The site on this hemerythrin-like metal-binding protein posed a mixed chemical problem: a binder had to cover a helical face of small nonpolar and aromatic side chains while accommodating the acids and lysines around them. All structures and binding outcomes here were predicted by a model, not measured.

Target: MAFLKWSESLSVHVTEIDEQHQKLIQLINTLHDAMLEKKGKEVLGKILDELAAYTVYHFSTEEKYMEQCGYPGLAFHKKEHDTFVGKVESLIQDYQANKLGITIELMTFLKDWVSNHIQITDKKYSDTFNKNGII

Starting nanobody, the first baseline: EVQLVESGGGLVQPGGSLTLSCAASGFTFSTYIMAWYRQAPGKKRELVAGVFRRDGFVYMDSVKGRFTISRDNAKNSVYLQMNSLRAEDTAVYYCAAISLSQRSLAYWGQGTLVTVSS

Computed backbone of the complex, before any changes:
């Protein structure tokens, strides 16, 4: 069973973004499974770095579309993105310094944040994007 | 002053290969996501590949298995090895540096043209 499972209830009705959400979910599940399998620090660190790089790419995609559409919620949405990326950066720094392990509590935070962000904050842009031809 | 200087673009036949290089200066290279973007005529600029630290790779789906991004933190350089080139890979390729902590502080190079044509 996947730790975070894609379902149509997570769709934001934009094909490119739904695909990116599914890849983000896949990376979270890969990190979770590697933690449960007790993979070493280098393996977990590599997956965490990949998650960070993909998160920045994905958020940049959303923000670019919000700018193109003149989406009025851009400032609030970008603040949520910046807050999460800052948290991820802090976690990576602590992990690389041996101050933090990858735990189920950390994985639950990542899962819940991403799930809630998609279901609540991302869905708000769906209508605006679709009306501007981003589908 | 921040500078990103791309090189290695040119004309190549379908199925050919190119290596793009980007020399960076004026910032702490090792703390940035280094990336290649491209922009074809009439299209939006899109991410091709990115690398965070040495191991945090991102690739667009259409280039997976054909393109490889790498970075050398000692030389402040990032590279894009492009193999099995296709006509749809024709674009201006831009080197970018993206701060993980302040994503709005992205730096961009001037671009290098890659043309894939027989």
């Amino acid at each position: 069973m996947a730790f975070l499972k894609w379902s149509e209830s997570l769709s934001v009705h934009v094909t490119e973004i739904d695909e990116q959400h599914q890849k983000l979910i896949q990376l979270i599940n890969t990190l979770h499974d590697a933690m449960l399998e007790k993979k070493g620090k280098e393996v977990l660190g590599k997956i965490l770095d990949e998650l960070a790089a993909y998160t920045v790419y994905h958020f940049s995609t959303e923000e670019k579309y919000m700018e193109q559409c003149g989406y009025p919620g851009l400032a609030f949405h970008k603040k949520e993105h910046d807050t999460f990326v800052g948290k991820v950066e802090s976690l990576i720094q602590d992990y690389q310094a041996n101050k933090l392990g990858i735990t189920i509590e950390l994985m639950t935070f990542l899962k819940d944040w991403v799930s809630n962000h998609i279901q609540i904050t991302d869905k708000k842009y769906s209508d605006t994007f679709n009306k501007n031809g981003i589908i | 002053e921040v500078q990103l200087v791309e090189s290695g673009g040119g004309l190549v036949q379908p199925g050919g290969s190119l290596t793009l290089s980007c020399a960076a200066s004026g910032f702490t290279f090792s703390t940035y996501i280094m990336a290649w973007y491209r922009q074809a005529p009439g299209k939006k600029r899109e991410l091709v590949a990115g690398v965070f630290r040495r191991d945090g790779f991102v690739y667009m789906d259409s280039v997976k298995g054909r393109f490889t991004i790498s970075r050398d933190n000692a030389k402040n350089s990032v590279y894009l090895q492009m193999n099995s080139l296709r006509a749809e890979d024709t674009a201006v390729y831009y080197c970018a540096a993206i701060s993980l902590s302040q994503r709005s502080l992205a730096y961009w190079g001037q671009g290098t043209l890659v043309t894939v044509s027989s």

Numbering runs sequentially along each chain, not by an antibody scheme. Every mutation was in the binder.

The first mutant combined Phe57 to Lys in CDR2 with Arg103 to Lys in CDR3. Phe57 had grazed target Glu50. Arg103 had lain against target Val56 and Val85 and formed salt bridges with Glu63 and Asp82, near the like-charged Lys78. Predicted association was strongly disfavored relative to the baseline. No reliable pose emerged, and neither mutation could be blamed alone.

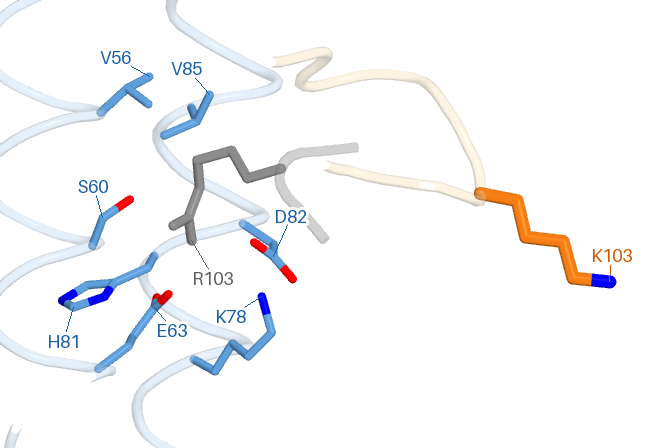
Arg103 (gray) to Lys (orange), overlaid on the baseline pose near target Glu63 and Asp82 (blue). Only one of the repeated predictions is pictured each time, with dashes for its possible hydrogen bonds; the text counts only contacts that most of the models share.

Ile98 to Leu altered a marginal contact with target Val56, while Arg103 to Asn replaced the partner of target Glu63 and Asp82. The modelled grip was far looser than the baseline's, with no settled pose. Lost charge pairing may have contributed, but was not isolated.

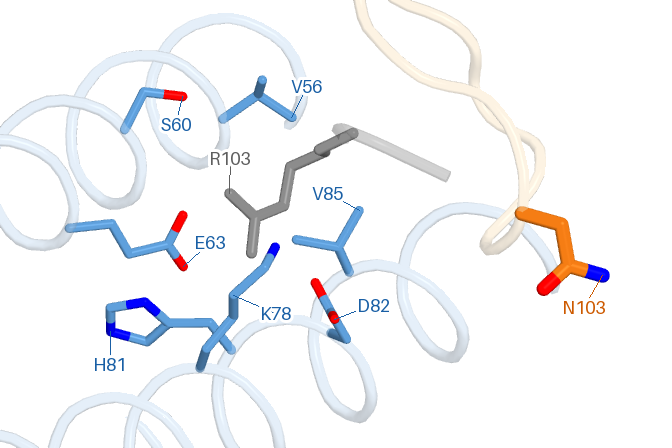
Arg103 to Asn, overlaid on the baseline pose near target Glu63 and Asp82.

Asp55 to Ser changed a CDR2 residue resting against target Lys46. Next to the baseline, this mutant was predicted to bind better, and it was carried forward. Serine kept that contact and hydrogen-bonded to target Asp49, while binder Ser101 gained a hydrogen bond to target Glu89. A neutral hydroxyl probably suited the neighboring acid better than another carboxylate did.

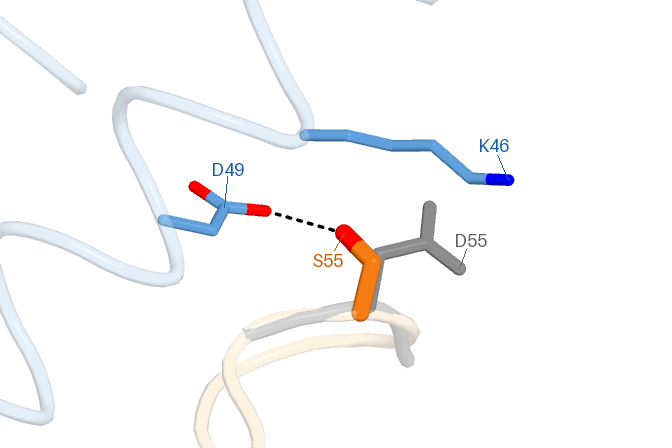
Asp55 to Ser beside target Lys46 and Asp49.

Ile33 to Leu in CDR1 came with Phe52 to Tyr in CDR2. Ile33 had touched target Val56, and Phe52 had covered target Asp49, Ala52 and Ile92. Computed association was strongly favored over the baseline, and both mutations were kept. Leucine additionally reached target Ala53, and tyrosine retained the ring's contacts. Fuller coverage of the nonpolar patch may have helped, though the credit could not be divided.

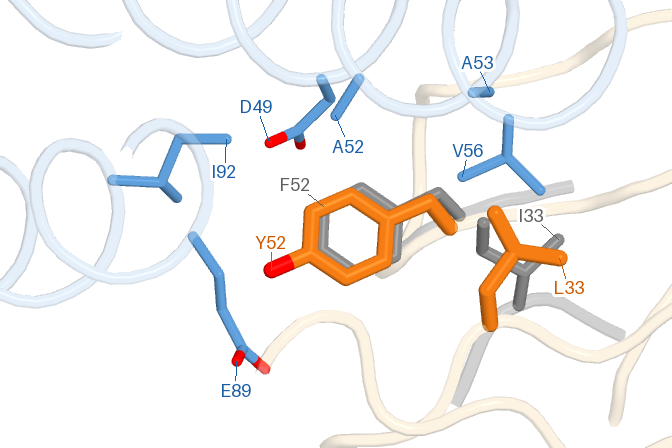
Ile33 to Leu and Phe52 to Tyr near target Ala52, Ala53, Val56 and Ile92.

Phe57 to Thr replaced a ring now brushing target Ala53, and Arg103 to Pro removed the side chain bridging target Glu63 and Asp82. The expected grip was much looser than the baseline's. Thr57 grazed target Lys79, while Pro103 met target Tyr71 and Lys124 and made a backbone hydrogen bond with Gly73. These contacts lay outside the original site, suggesting a displaced binder.

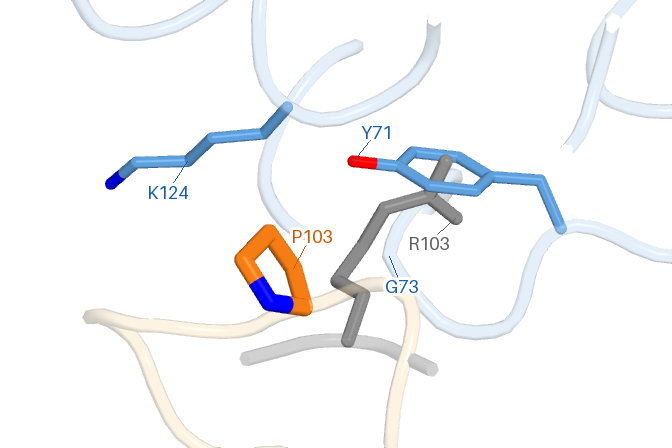
Arg103 to Pro near target Tyr71, Gly73 and Lys124, with the baseline overlaid on the mutant's pose.

Leu33 to Trp enlarged the side chain over target Ala53 and Val56. Compared with the baseline, predicted binding was far worse. Tryptophan kept both contacts, but binder Tyr52 left target Asp49, and binder Arg53 lost its hydrogen bond to target Gln96 while meeting Ile92. The bulky indole probably disturbed the seating of CDR2.

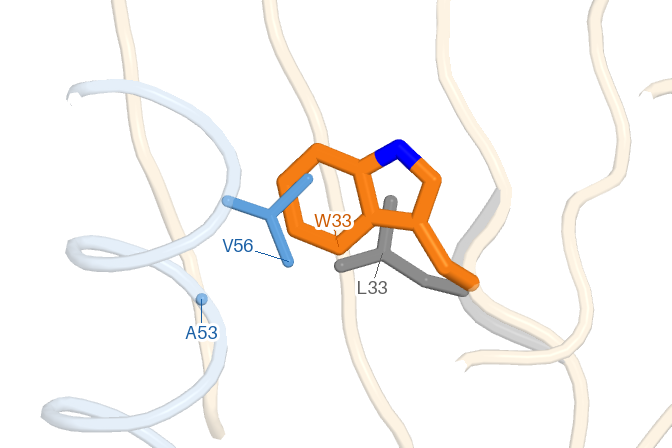
Leu33 to Trp beside target Ala53 and Val56.

Arg53 to Leu was paired with Arg103 to Asn. Arg53, in CDR2, had made a salt bridge with target Asp49 and a hydrogen bond with Gln96; Arg103 had paired with target Glu63 and Asp82. Modelled association was heavily disfavored against the baseline. No dependable pose remained, perhaps because salt bridges were removed at both ends of the site.

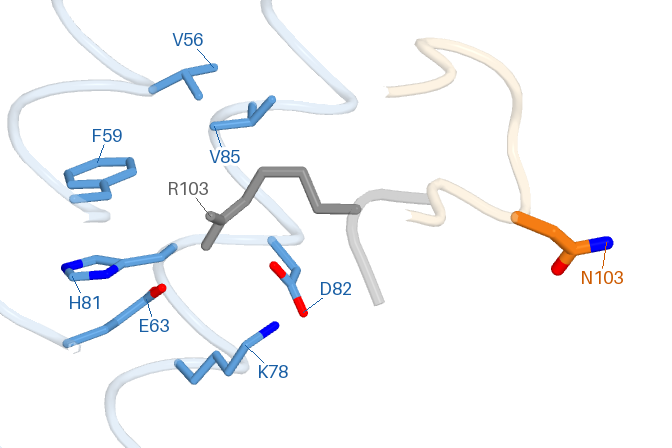
Arg103 to Asn, overlaid on the baseline pose near target Glu63, Asp82 and Val85.

Arg53 to Thr shortened the partner of target Asp49 and Gln96, while Val58 to Ile enlarged a CDR2 contact with target Ala53, Tyr54 and Tyr57. The binder was predicted to grip more loosely than the baseline. Isoleucine kept those contacts, but threonine found no stable partner. The pose shifted, with binder Tyr52 leaving target Asp49 and Ile92 for Ala53 and Glu89, possibly because the arginine had anchored the loop.

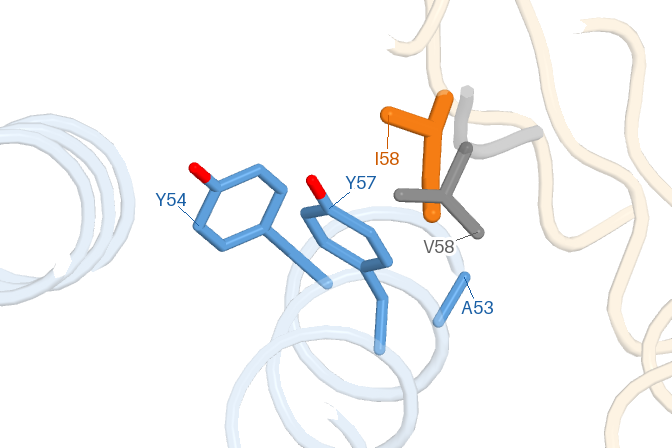
Val58 to Ile beside target Ala53, Tyr54 and Tyr57.

Tyr52 to Ala removed the ring covering target Asp49, Ala52 and Ile92. Next to the baseline, computed binding was much worse. Alanine only skimmed target Asp49 and Ala53, and binder Arg53 traded target Gln96 for a salt bridge with Glu89. The ring apparently both filled space and positioned its neighbor.

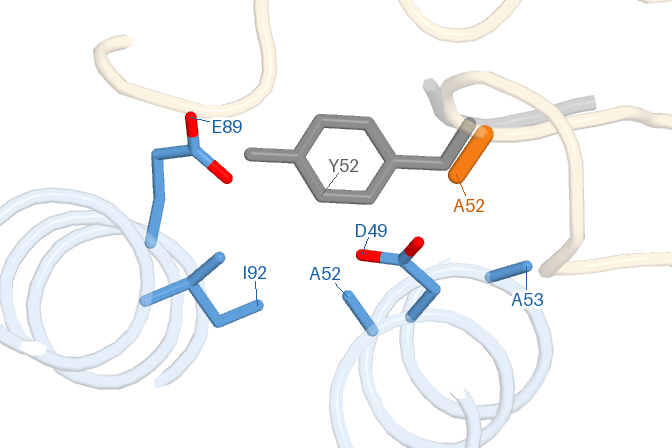
Tyr52 to Ala near target Asp49, Ala52 and Ile92.

Ser55 to Gly and Gly56 to Arg changed adjacent CDR2 residues. Serine had engaged target Lys46 and Asp49, and glycine had lightly touched target Asp49, Glu50 and Ala53. Predicted association was sharply disfavored relative to the baseline, without a reliable pose. The missing hydroxyl or crowding by arginine could have been responsible.

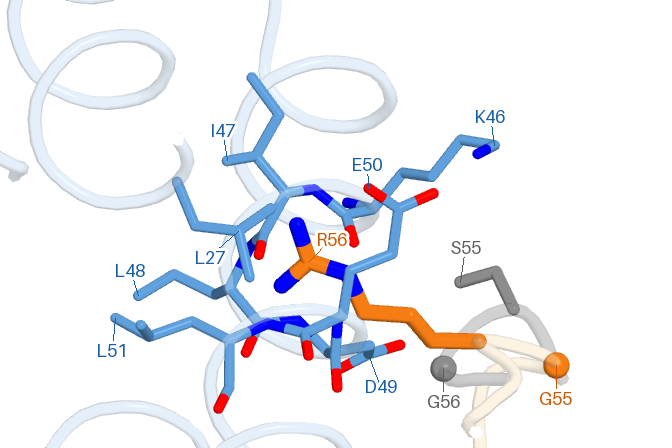
Ser55 to Gly and Gly56 to Arg, overlaid on the baseline pose near target Lys46, Asp49 and Glu50.

Ser99 to Arg accompanied Arg103 to Pro in CDR3. Ser99 had grazed target Glu89, and Arg103 had contacted target Val56, Glu63, Asp82 and Val85. The modelled grip was tighter than the baseline's, and both mutations were kept. Pro103 rested on target Asp82, while Arg99 had no persistent target partner. The contacts did not explain the gain, but the old salt bridges were evidently dispensable in this combination.

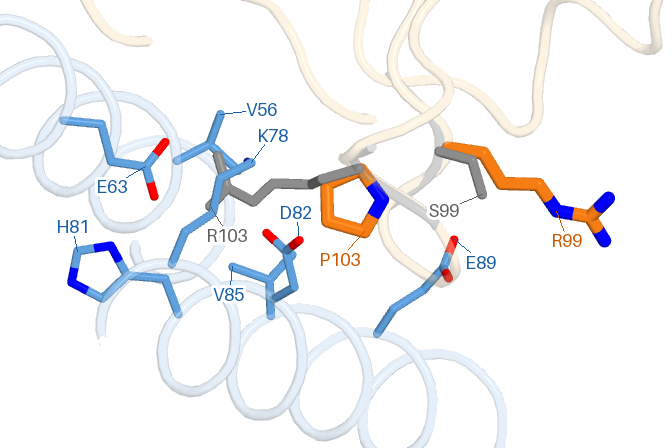
Ser99 to Arg and Arg103 to Pro near target Glu63, Asp82 and Glu89.

Phe57 to Thr, at a light contact with target Ala53, was combined with Pro103 to Arg, at the contact with target Asp82. Against the new baseline, this mutant was expected to bind worse. Thr57 still brushed target Ala53, and arginine regained its salt bridges near target Lys78. Binder Ser101 gained a hydrogen bond to target Glu89, but binder Ser55 and Leu100 lost theirs to target Asp49 and Gly86, which may have outweighed the gains.

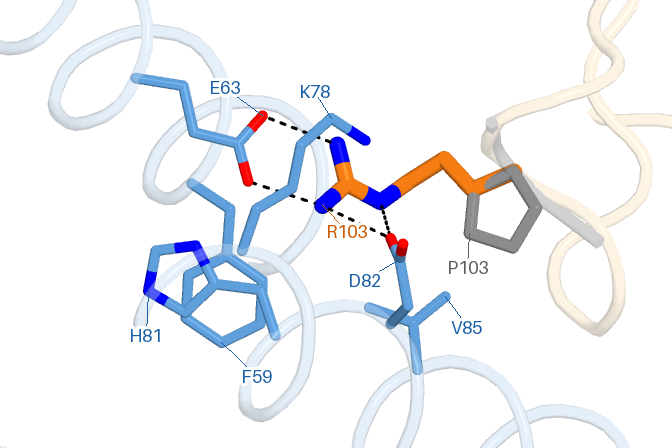
Pro103 to Arg near target Glu63, Lys78 and Asp82.

Ser55 to Met replaced the hydroxyl bonded to target Asp49. Alongside it, Leu100 to Asn changed a CDR3 residue lying on target Val56, Val85 and Glu89. Computed association was strongly disfavored relative to the baseline. In a shifted pose, methionine scarcely reached target Asp49, while Asn100 touched target Val85 and made a backbone hydrogen bond with Lys78. Both swaps plausibly mismatched the local polarity.

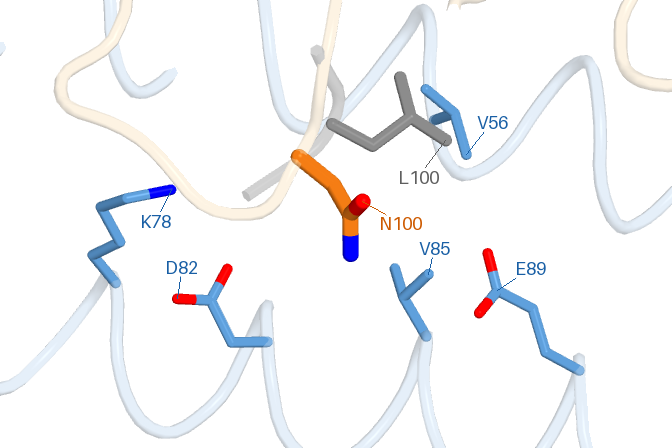
Leu100 to Asn near target Lys78 and Val85, with the baseline overlaid on the mutant's pose.

Tyr52 to Phe and Ser55 to Gly removed hydroxyls from two residues touching target Asp49. The predicted grip was far looser than the baseline's, with no settled pose. Losing serine's hydrogen bond was a possible cause, though tyrosine's hydroxyl may also have mattered.

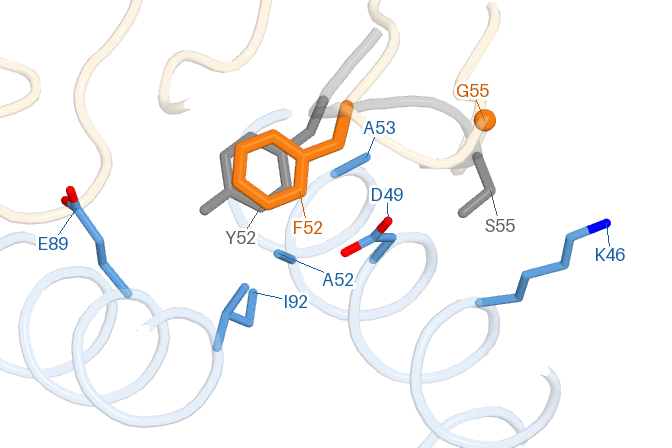
Tyr52 to Phe and Ser55 to Gly near target Lys46, Asp49 and Ile92.

Thr31 to Val altered a faint CDR1 contact with target Glu89, while Tyr52 to Asn replaced the ring on target Asp49, Ala52 and Ile92. Beside the baseline, modelled binding was far worse. No trustworthy pose emerged; the earlier alanine mutant suggested ring loss as the likelier cause.

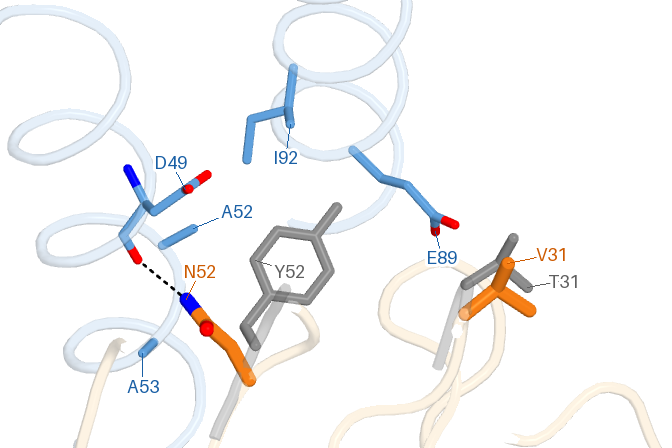
Thr31 to Val and Tyr52 to Asn near target Ala52, Glu89 and Ile92.

Arg53 to Tyr replaced the side chain bonded to target Asp49 and Gln96. Predicted association was greatly disfavored relative to the baseline, and the pose was unresolved. As with leucine and threonine here, a neutral residue could not supply the salt bridge, which probably mattered.

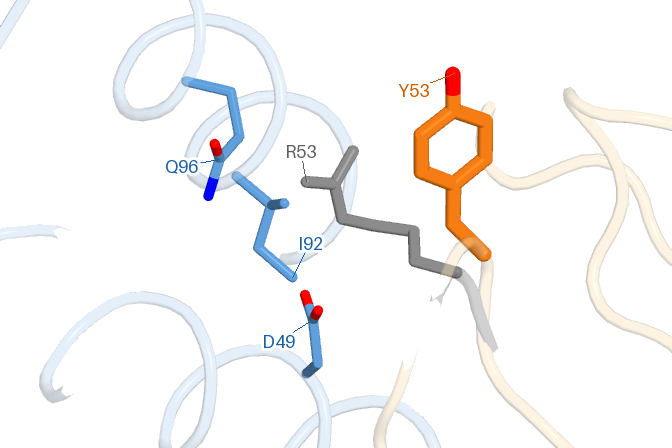
Arg53 to Tyr, overlaid on the baseline pose near target Asp49, Ile92 and Gln96.

The best design carried Ile33 to Leu, Phe52 to Tyr, Asp55 to Ser, Ser99 to Arg and Arg103 to Pro. It was predicted to bind far better than the start, through a confidently modelled interface.

Final sequence: EVQLVESGGGLVQPGGSLTLSCAASGFTFSTYLMAWYRQAPGKKRELVAGVYRRSGFVYMDSVKGRFTISRDNAKNSVYLQMNSLRAEDTAVYYCAAIRLSQPSLAYWGQGTLVTVSS

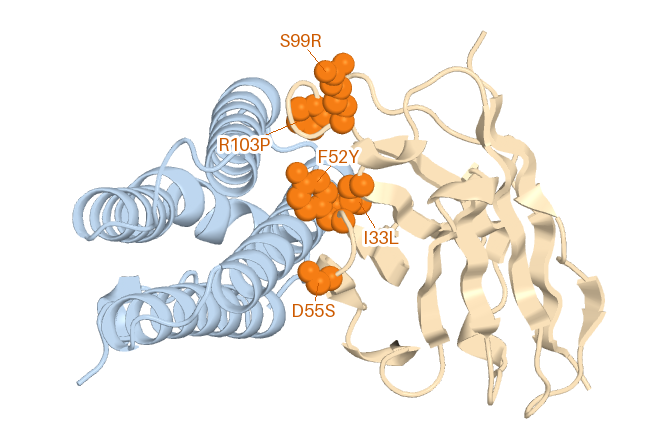
The final complex, with the target pale blue, the binder pale orange and mutated side chains as orange spheres.

The predictions favored a binder anchored through CDR2: aromatic Tyr52 over target Ala52 and Ile92, with positive Arg53 and small, neutral Ser55 both engaging target Asp49. Moderate aliphatic side chains covered the center, with binder Leu33 on target Ala53 and Val56, binder Val58 on target Tyr54 and Tyr57, and binder Leu100 on target Val56 and Val85. In CDR3, Pro103 was favored when paired with Arg99, despite giving up salt bridges.

On the binder, the predictions disfavored tryptophan at 33, ring loss at 52, a neutral residue at 53 and an acid at 55. They also leaned toward leaving Gly56, Phe57 and Leu100 alone, although those positions were changed only alongside others.